Student: The target is an XRE-family HTH domain transcriptional regulator from Streptosporangium: MTHLMKRLDEHRRSQGITLVVVAGQLGTYKSTLSKWSSGSDSPLFHRAVAYASAVNARIVLPHQGRVLAEGLDIVDALPDLRRFVGAPYRRMAARVGLHYKTLETFEARTGPRYLSTVEMYAAGLGLSLGMLPAVELAVAP

The starting minibinder is: DEDDEEEERIDAAVLIAAIRFLRAAREGENIKEAARDLQEVAEELIKKAKNGKLRKFLERVKEVASGLDAEELIKAFRSR

Folding the sequences together gives this model.
Amino acid sequence: MTHLMKRLDEHRRSQGITLVVVAGQLGTYKSTLSKWSSGSDSPLFHRAVAYASAVNARIVLPHQGRVLAEGLDIVDALPDLRRFVGAPYRRMAARVGLHYKTLETFEARTGPRYLSTVEMYAAGLGLSLGMLPAVELAVAP
Amino acid sequence: DEDDEEEERIDAAVLIAAIRFLRAAREGENIKEAARDLQEVAEELIKKAKNGKLRKFLERVKEVASGLDAEELIKAFRSR
Repeated sequence: MTHLMKRLDEHRRSQGITLVVVAGQLGTYKSTLSKWSSGSDSPLFHRAVAYASAVNARIVLPHQGRVLAEGLDIVDALPDLRRFVGAPYRRMAARVGLHYKTLETFEARTGPRYLSTVEMYAAGLGLSLGMLPAVELAVAP
Repeated sequence: DEDDEEEERIDAAVLIAAIRFLRAAREGENIKEAARDLQEVAEELIKKAKNGKLRKFLERVKEVASGLDAEELIKAFRSR
């Protein structure tokens, strides 16, 4: 469920960034971040995106070697993708072992989403969230 | 006809452009630019299309984009 947060934690360590720095940037405690990385707790998606930014990474929705959406835009892109591919909630739910109402509620709900819910919705479409390093070298004339 | 797997044959480029068009329509900004980008991607993919069904779908996407109609775009994807 939270494999993404484990990967972000590994990336954080590879960048030499301490949990104290990330906790400070997000306005939270180190223990909270550790629970996200271990899978003990799932963050709200916007907090996962903030974590990625704090460690110079992007949360992305990859497909066919391209990025369909990234960051907070993923929340709206997933329902658009479902509508485009015509995937019924029953097929998606069966693929990930959920009741279809969980996926239907995702689209109807306003406000923040848990990372785990975003991950399961994507999995229902045969997609998975990924992370990439921040893009800072693509500036050209 | 081996083209029964249309979902896997839709290039991510058209999906990206379509998502951006829907976002532009929701925000009420840059709708014409997003539509033009979607038309351009569709035109490029029409040139590469080996499947008549895929080509017809991409022509429909191009037509719908030129009309700036987000709901018709969704219908075009659903009916492909």

All structures and outcomes here come from computation, not from experiment.

What's the verdict on the binder substitutions D11H and L73I?

Tutor: Unfavourable, with weaker predicted binding. On binder helix 1, histidine gives up D11's salt bridge to target R66, while I73 on helix 4 keeps its contact with target F84. The lost charge pair is the likelier cause, and the starting design remains the current lead.

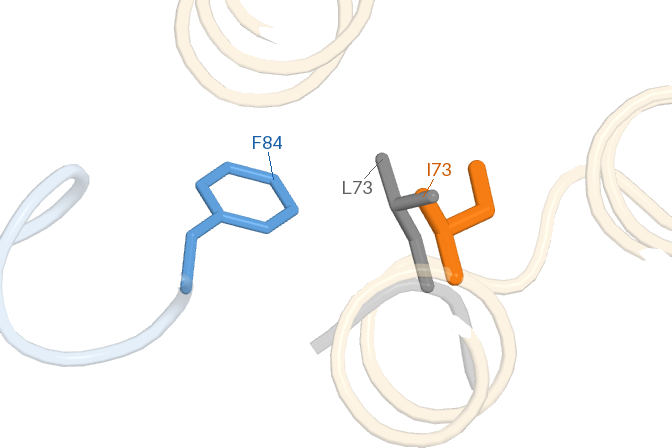
L73I beside target F84, with the old side chain gray, the new one orange and target residues blue. Here and below, any dashes link polar atoms that lie close in one sampled model; the text goes by what most predictions agree on, which may be fewer bonds.

Student: Describe how the mutant with L22M, V64A and F77Y binds compared with the current lead.

Tutor: It is predicted to bind more tightly and becomes the current lead. Binder M22 keeps target D80 but leaves F84, Y77 moves from target F84 to V85 and G86, and A64 stays off the interface. Binder V14, F57 and V61 now meet target F84, so repacking around that ring may explain the gain.

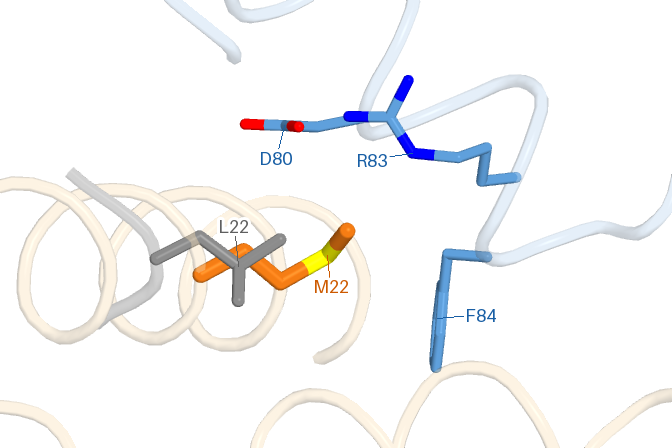
L22M with target D80, R83 and F84.

Student: Were the binder to carry A13I and R23I, how would it fare?

Tutor: Likely far worse than the current lead. Binder I13 rests against target R66, but I23 offers target D73 only a nonpolar contact in place of a salt bridge. Binder A12 also loses its backbone hydrogen bond to target Q64.

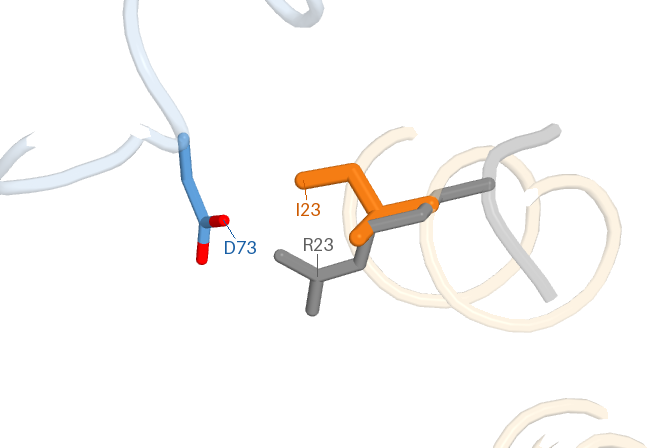
R23I with target D73.

Student: Are V61E and Y77R likely to harm binding?

Tutor: Yes, they are predicted to be very harmful. E61, on binder helix 3, puts a charge against target F84, where valine suits the nonpolar ring. Binder R77 gives up target V85 and G86 and only grazes R83. Both plausibly disrupt hydrophobic packing.

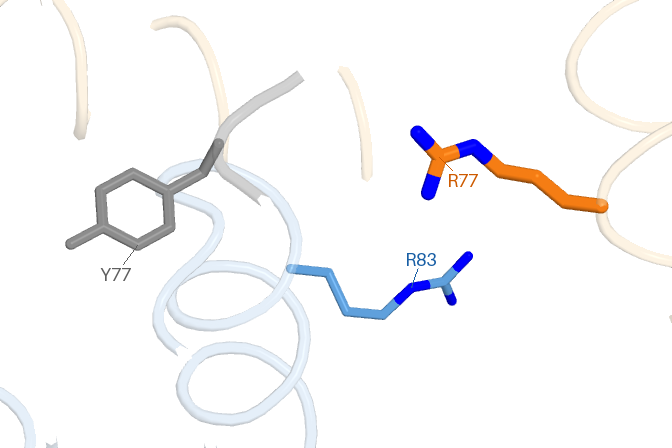
Y77R near target R83, with the old binder laid onto the new pose.

Student: What's the binding verdict on A12G and V61A?

Tutor: Unfavourable: much weaker predicted binding. Binder A12 nestles against target H63, Q64 and R66, whereas glycine only skims them and may loosen the helix. Binder A61 no longer reaches target F84.

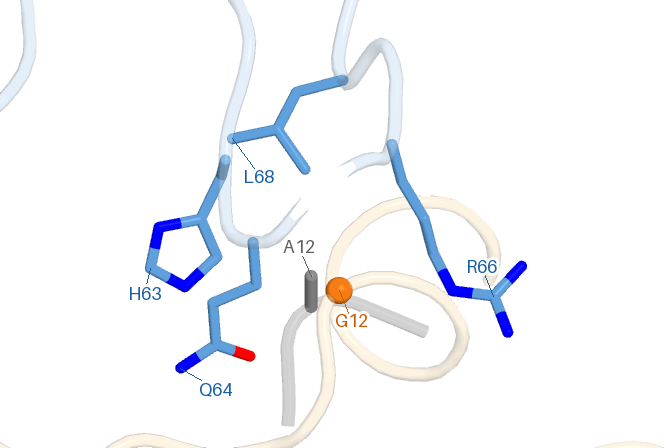
A12G with target H63, Q64, R66 and L68.

Student: What's the verdict on A12I and F57R?

Tutor: Unfavourable, with far weaker binding expected. Binder I12 adds target L68 but loses the backbone hydrogen bond to Q64. On binder helix 3, positions 57 and 61 both lose target F84. Either change could be responsible.

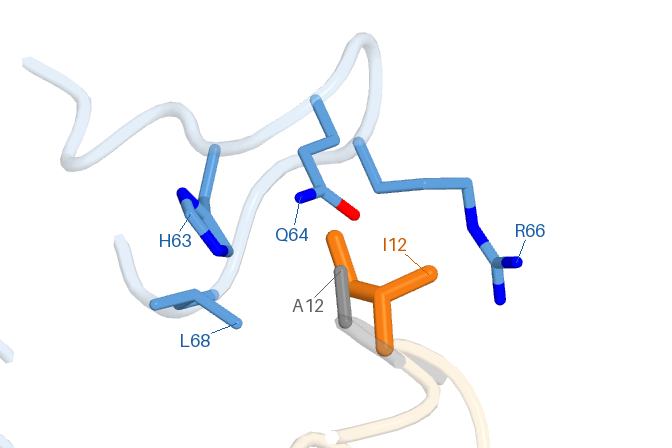
A12I with target H63, Q64, R66 and L68.

Student: Describe how the mutant with I10N and R23M binds.

Tutor: It is predicted to bind about as well as the current lead, which stays. Binder N10 loses only faint contacts, and M23 trades the salt bridge for packing against target D73 and A77. That bridge therefore seems replaceable, perhaps when other contacts compensate.

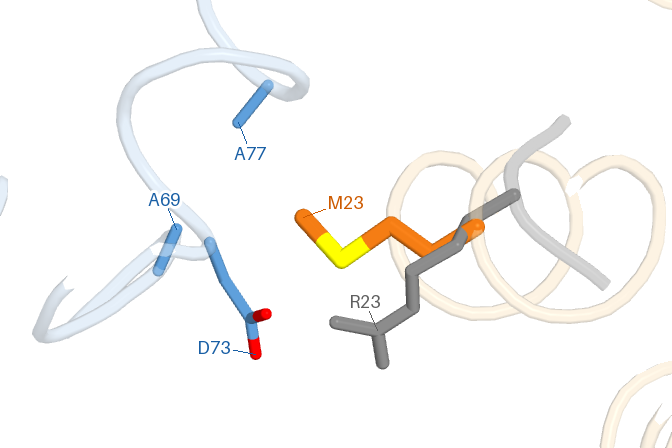
R23M with target A69, D73 and A77.

Student: Were the binder to carry I19L and I74V, how would it fare?

Tutor: Likely better, and this mutant becomes the current lead. Binder L19 keeps target A77 and L81 and exchanges charged D80 for nonpolar L68, plausibly a better match. Binder V74 keeps target R83 and adds F84. Neither substitution can take the credit alone.

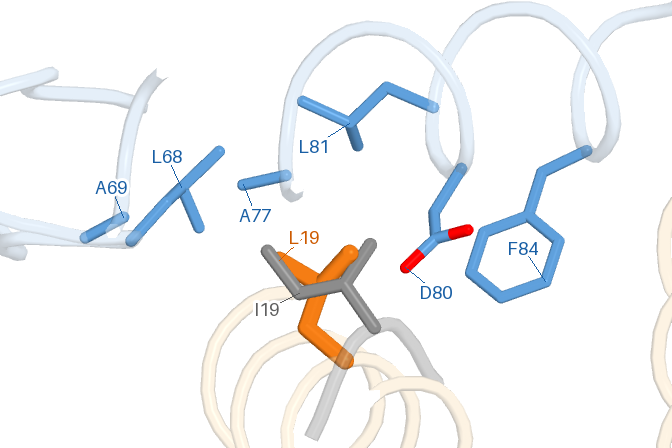
I19L with target L68, A77, D80, L81 and F84.

Student: Are E8N and R26Y likely to harm binding?

Tutor: Yes, severe harm is predicted, and no reliable complex emerges. In the current lead, binder E8 touches target Q64, and R26 forms a salt bridge with target D80. Tyrosine cannot supply that charge, which may matter.

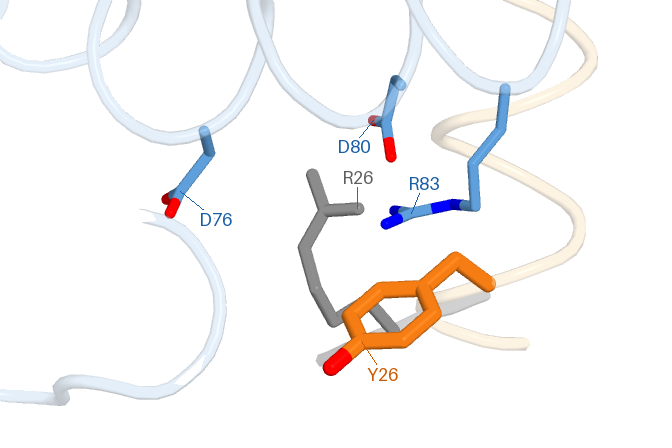
R26Y with target D76, D80 and R83.

Student: What's the binding verdict on R9G, A12I, A18G and R26S?

Tutor: Unfavourable: far weaker predicted binding, with the binder's placement uncertain. Serine removes the charge facing target D80, isoleucine adds bulk near target R66, and two glycines may destabilise binder helix 1, one of them opposite target F84.

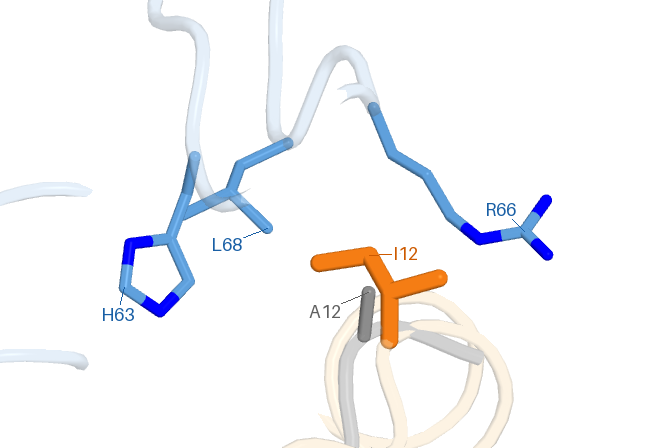
A12I near target H63, R66 and L68, with the mutant laid onto the earlier pose.

Student: What's the verdict on A18I and R23Y?

Tutor: Strongly unfavourable in the prediction, which yields no dependable contacts. In the current lead, binder A18 sits against target F84 and R23 pairs with target D73. Crowding at the first site and lost charge at the second are possible causes.

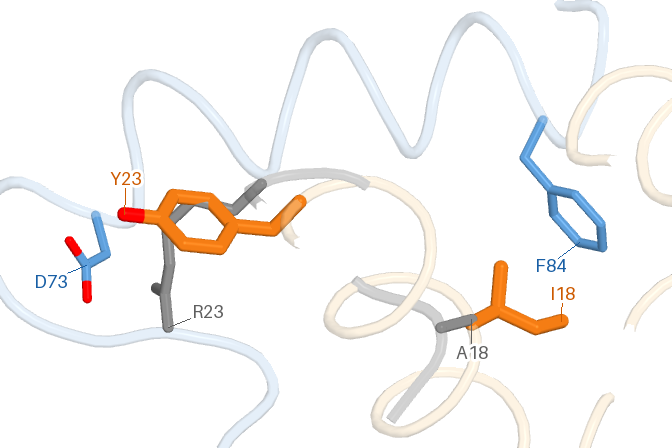
R23Y and A18I with target D73 and F84.

Student: Describe how the mutant with L15Q, A18L, L19W and Y77L binds.

Tutor: It is predicted to bind far more weakly, in a shifted pose. Binder W19 makes broad contact and hydrogen-bonds to target D80, while L18 and L77 still meet target F84. But polar Q15 loses leucine's fit against target L68, L81 and F84. The new contacts apparently cannot make up for disturbing this hydrophobic centre.

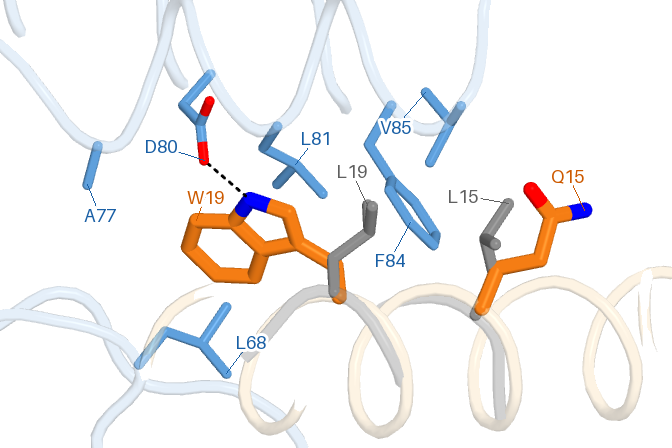
L19W and L15Q near target L68, D80, L81 and F84, with the old binder laid onto the new pose.

Student: Were the binder to carry A12D, M22I and Y77N, how would it fare?

Tutor: Likely far worse, with no trustworthy bound arrangement. Binder M22 and Y77 both touch target F84 in the current lead, and branched isoleucine and small, polar asparagine may fit it poorly. Binder D12 could in principle pair with target R66, but nothing shows that it does.

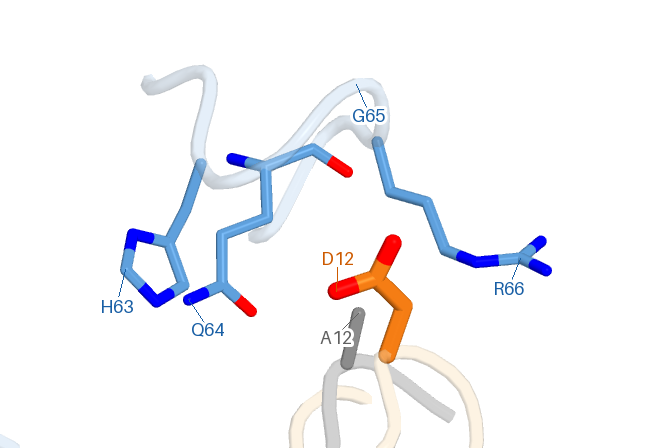
A12D near target H63, Q64 and R66, with the mutant laid onto the earlier pose.

Student: Are R9A, A13L, L15I and L19K likely to harm binding?

Tutor: Yes, a large loss is expected, and the pose is unresolved. Binder L15 and L19 normally share target L68 and L81. Burying lysine's charge there is a plausible cause, though the other substitutions may contribute.

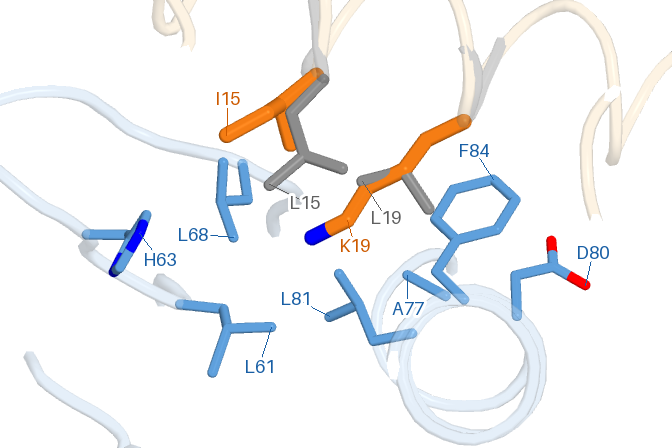
L15I and L19K near target L68, A77, L81 and F84, with the mutant laid onto the earlier pose.

Student: What's the binding verdict on R9K and A18I?

Tutor: Unfavourable: much weaker predicted binding. Binder K9 brushes target Q64 and I18 still meets target F84, so the contacts don't explain the drop. Every mutant replacing binder A18 fares badly, suggesting that alanine's size suits it, although each carries other substitutions.

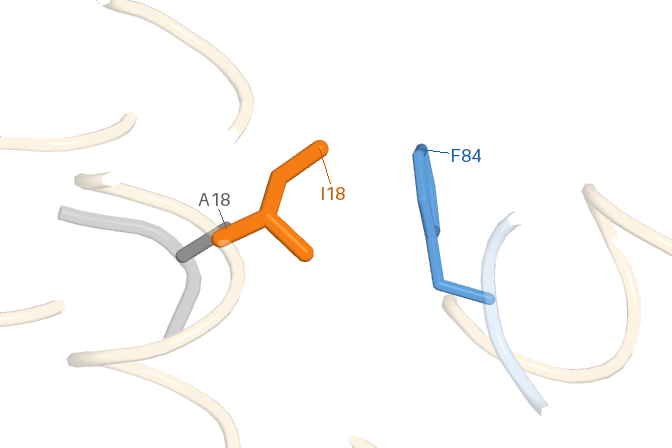
A18I with target F84.

Student: What's the verdict on E8R, D11N and R26K?

Tutor: Unfavourable, with far weaker computed binding and no settled pose. Binder E8 and D11 lie by target Q64, and replacing them makes that end more positive, perhaps repelling target R66. Binder K26 keeps its charge but may not match arginine's reach toward target D80.

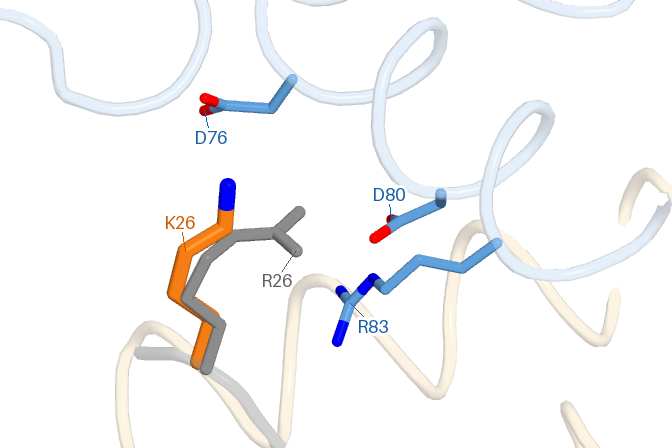
R26K near target D76, D80 and R83, with the mutant laid onto the earlier pose.

Student: Describe how the mutant with R9E and A70P binds.

Tutor: It is predicted to bind more tightly and becomes the current lead. The contacts say little about why: neither original residue holds the target, binder E9 only grazes target Q64, and P70 on binder helix 4 stays clear. Added negative charge near target R66 might help.

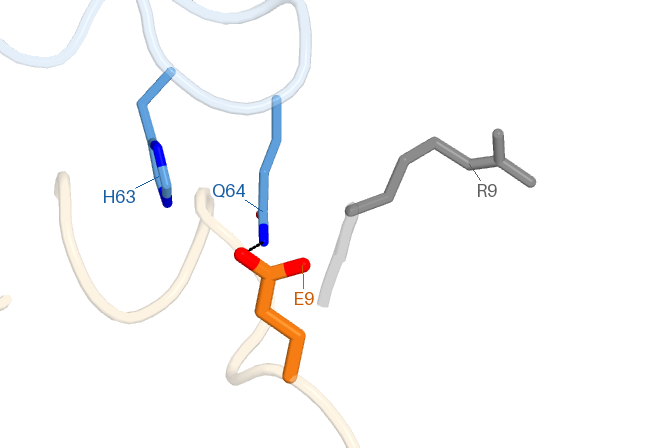
R9E near target H63 and Q64, with the old binder laid onto the new pose.

Student: Were the binder to carry A12T, A13I, V14I and E27R, how would it fare?

Tutor: Likely better, making this the current lead. Binder T12 adds target H63, though its backbone hydrogen bond to Q64 goes. Binder I13 sits more fully against target R66, R27 gains a salt bridge to target D73, and I14 makes no lasting contact. Any of these may contribute. Since A13I also appears in the poor mutant with R23I, its presence alone doesn't decide the outcome.

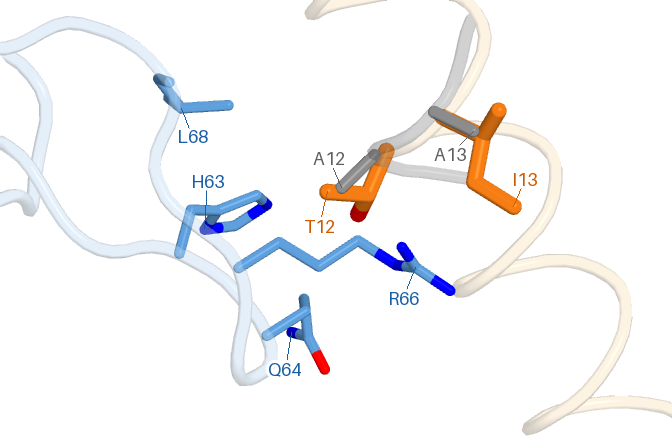
A12T and A13I with target H63, Q64, R66 and L68.

Student: Are E71I and Y77W likely to harm binding?

Tutor: Yes, the predicted harm is large. Binder I71 loses glutamate's salt bridge to target R83. Binder W77 keeps target F84 and adds V85, but L15 and L19 both lose target L68, so the larger ring may displace binder helix 1.

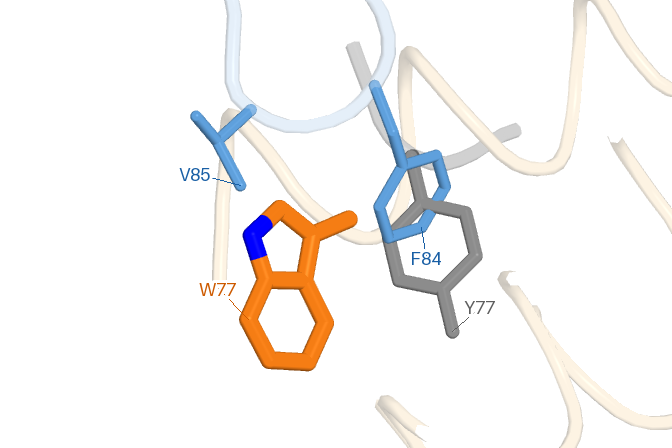
Y77W with target F84 and V85.

Student: Which design comes out best overall?

Tutor: The current lead, carrying R9E, A12T, A13I, V14I, I19L, L22M, E27R, V64A, A70P, I74V and F77Y. It is predicted to bind far better than the starting design, with a confidently modelled interface.

Its sequence is: DEDDEEEEEIDTIILIAALRFMRAARRGENIKEAARDLQEVAEELIKKAKNGKLRKFLERVKEAASGLDPEELVKAYRSR

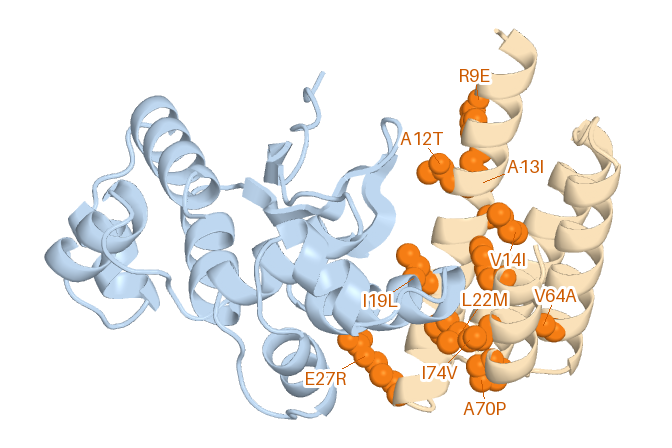
The final complex, with the target pale blue, the binder pale orange and side chains that differ from the start as orange spheres.

Student: What does this target want from a binder?

Tutor: The predictions favour a nonpolar centre on binder helix 1, with leucines at 15 and 19 against target L68, L81 and F84, and I16 along the target strand from R66 to L68. A small A18, together with binder M22, L73, V74 and Y77, surrounds target F84. Binder T12 and I13 add packing around target R66.

Around that centre they favour complementary charges: binder E9 with target R66, binder R23 and R27 with target D73, binder R26 with target D76 and D80, and binder E71 with target R83. Methionine also appears tolerated at binder position 23.

On the binder, they disfavour polar or charged replacements at 15, 19, 57 and 61, glycine in helix 1, extra bulk at 18, and replacing R26 or Y77. Because every mutant combines substitutions, these preferences for single positions remain inferences.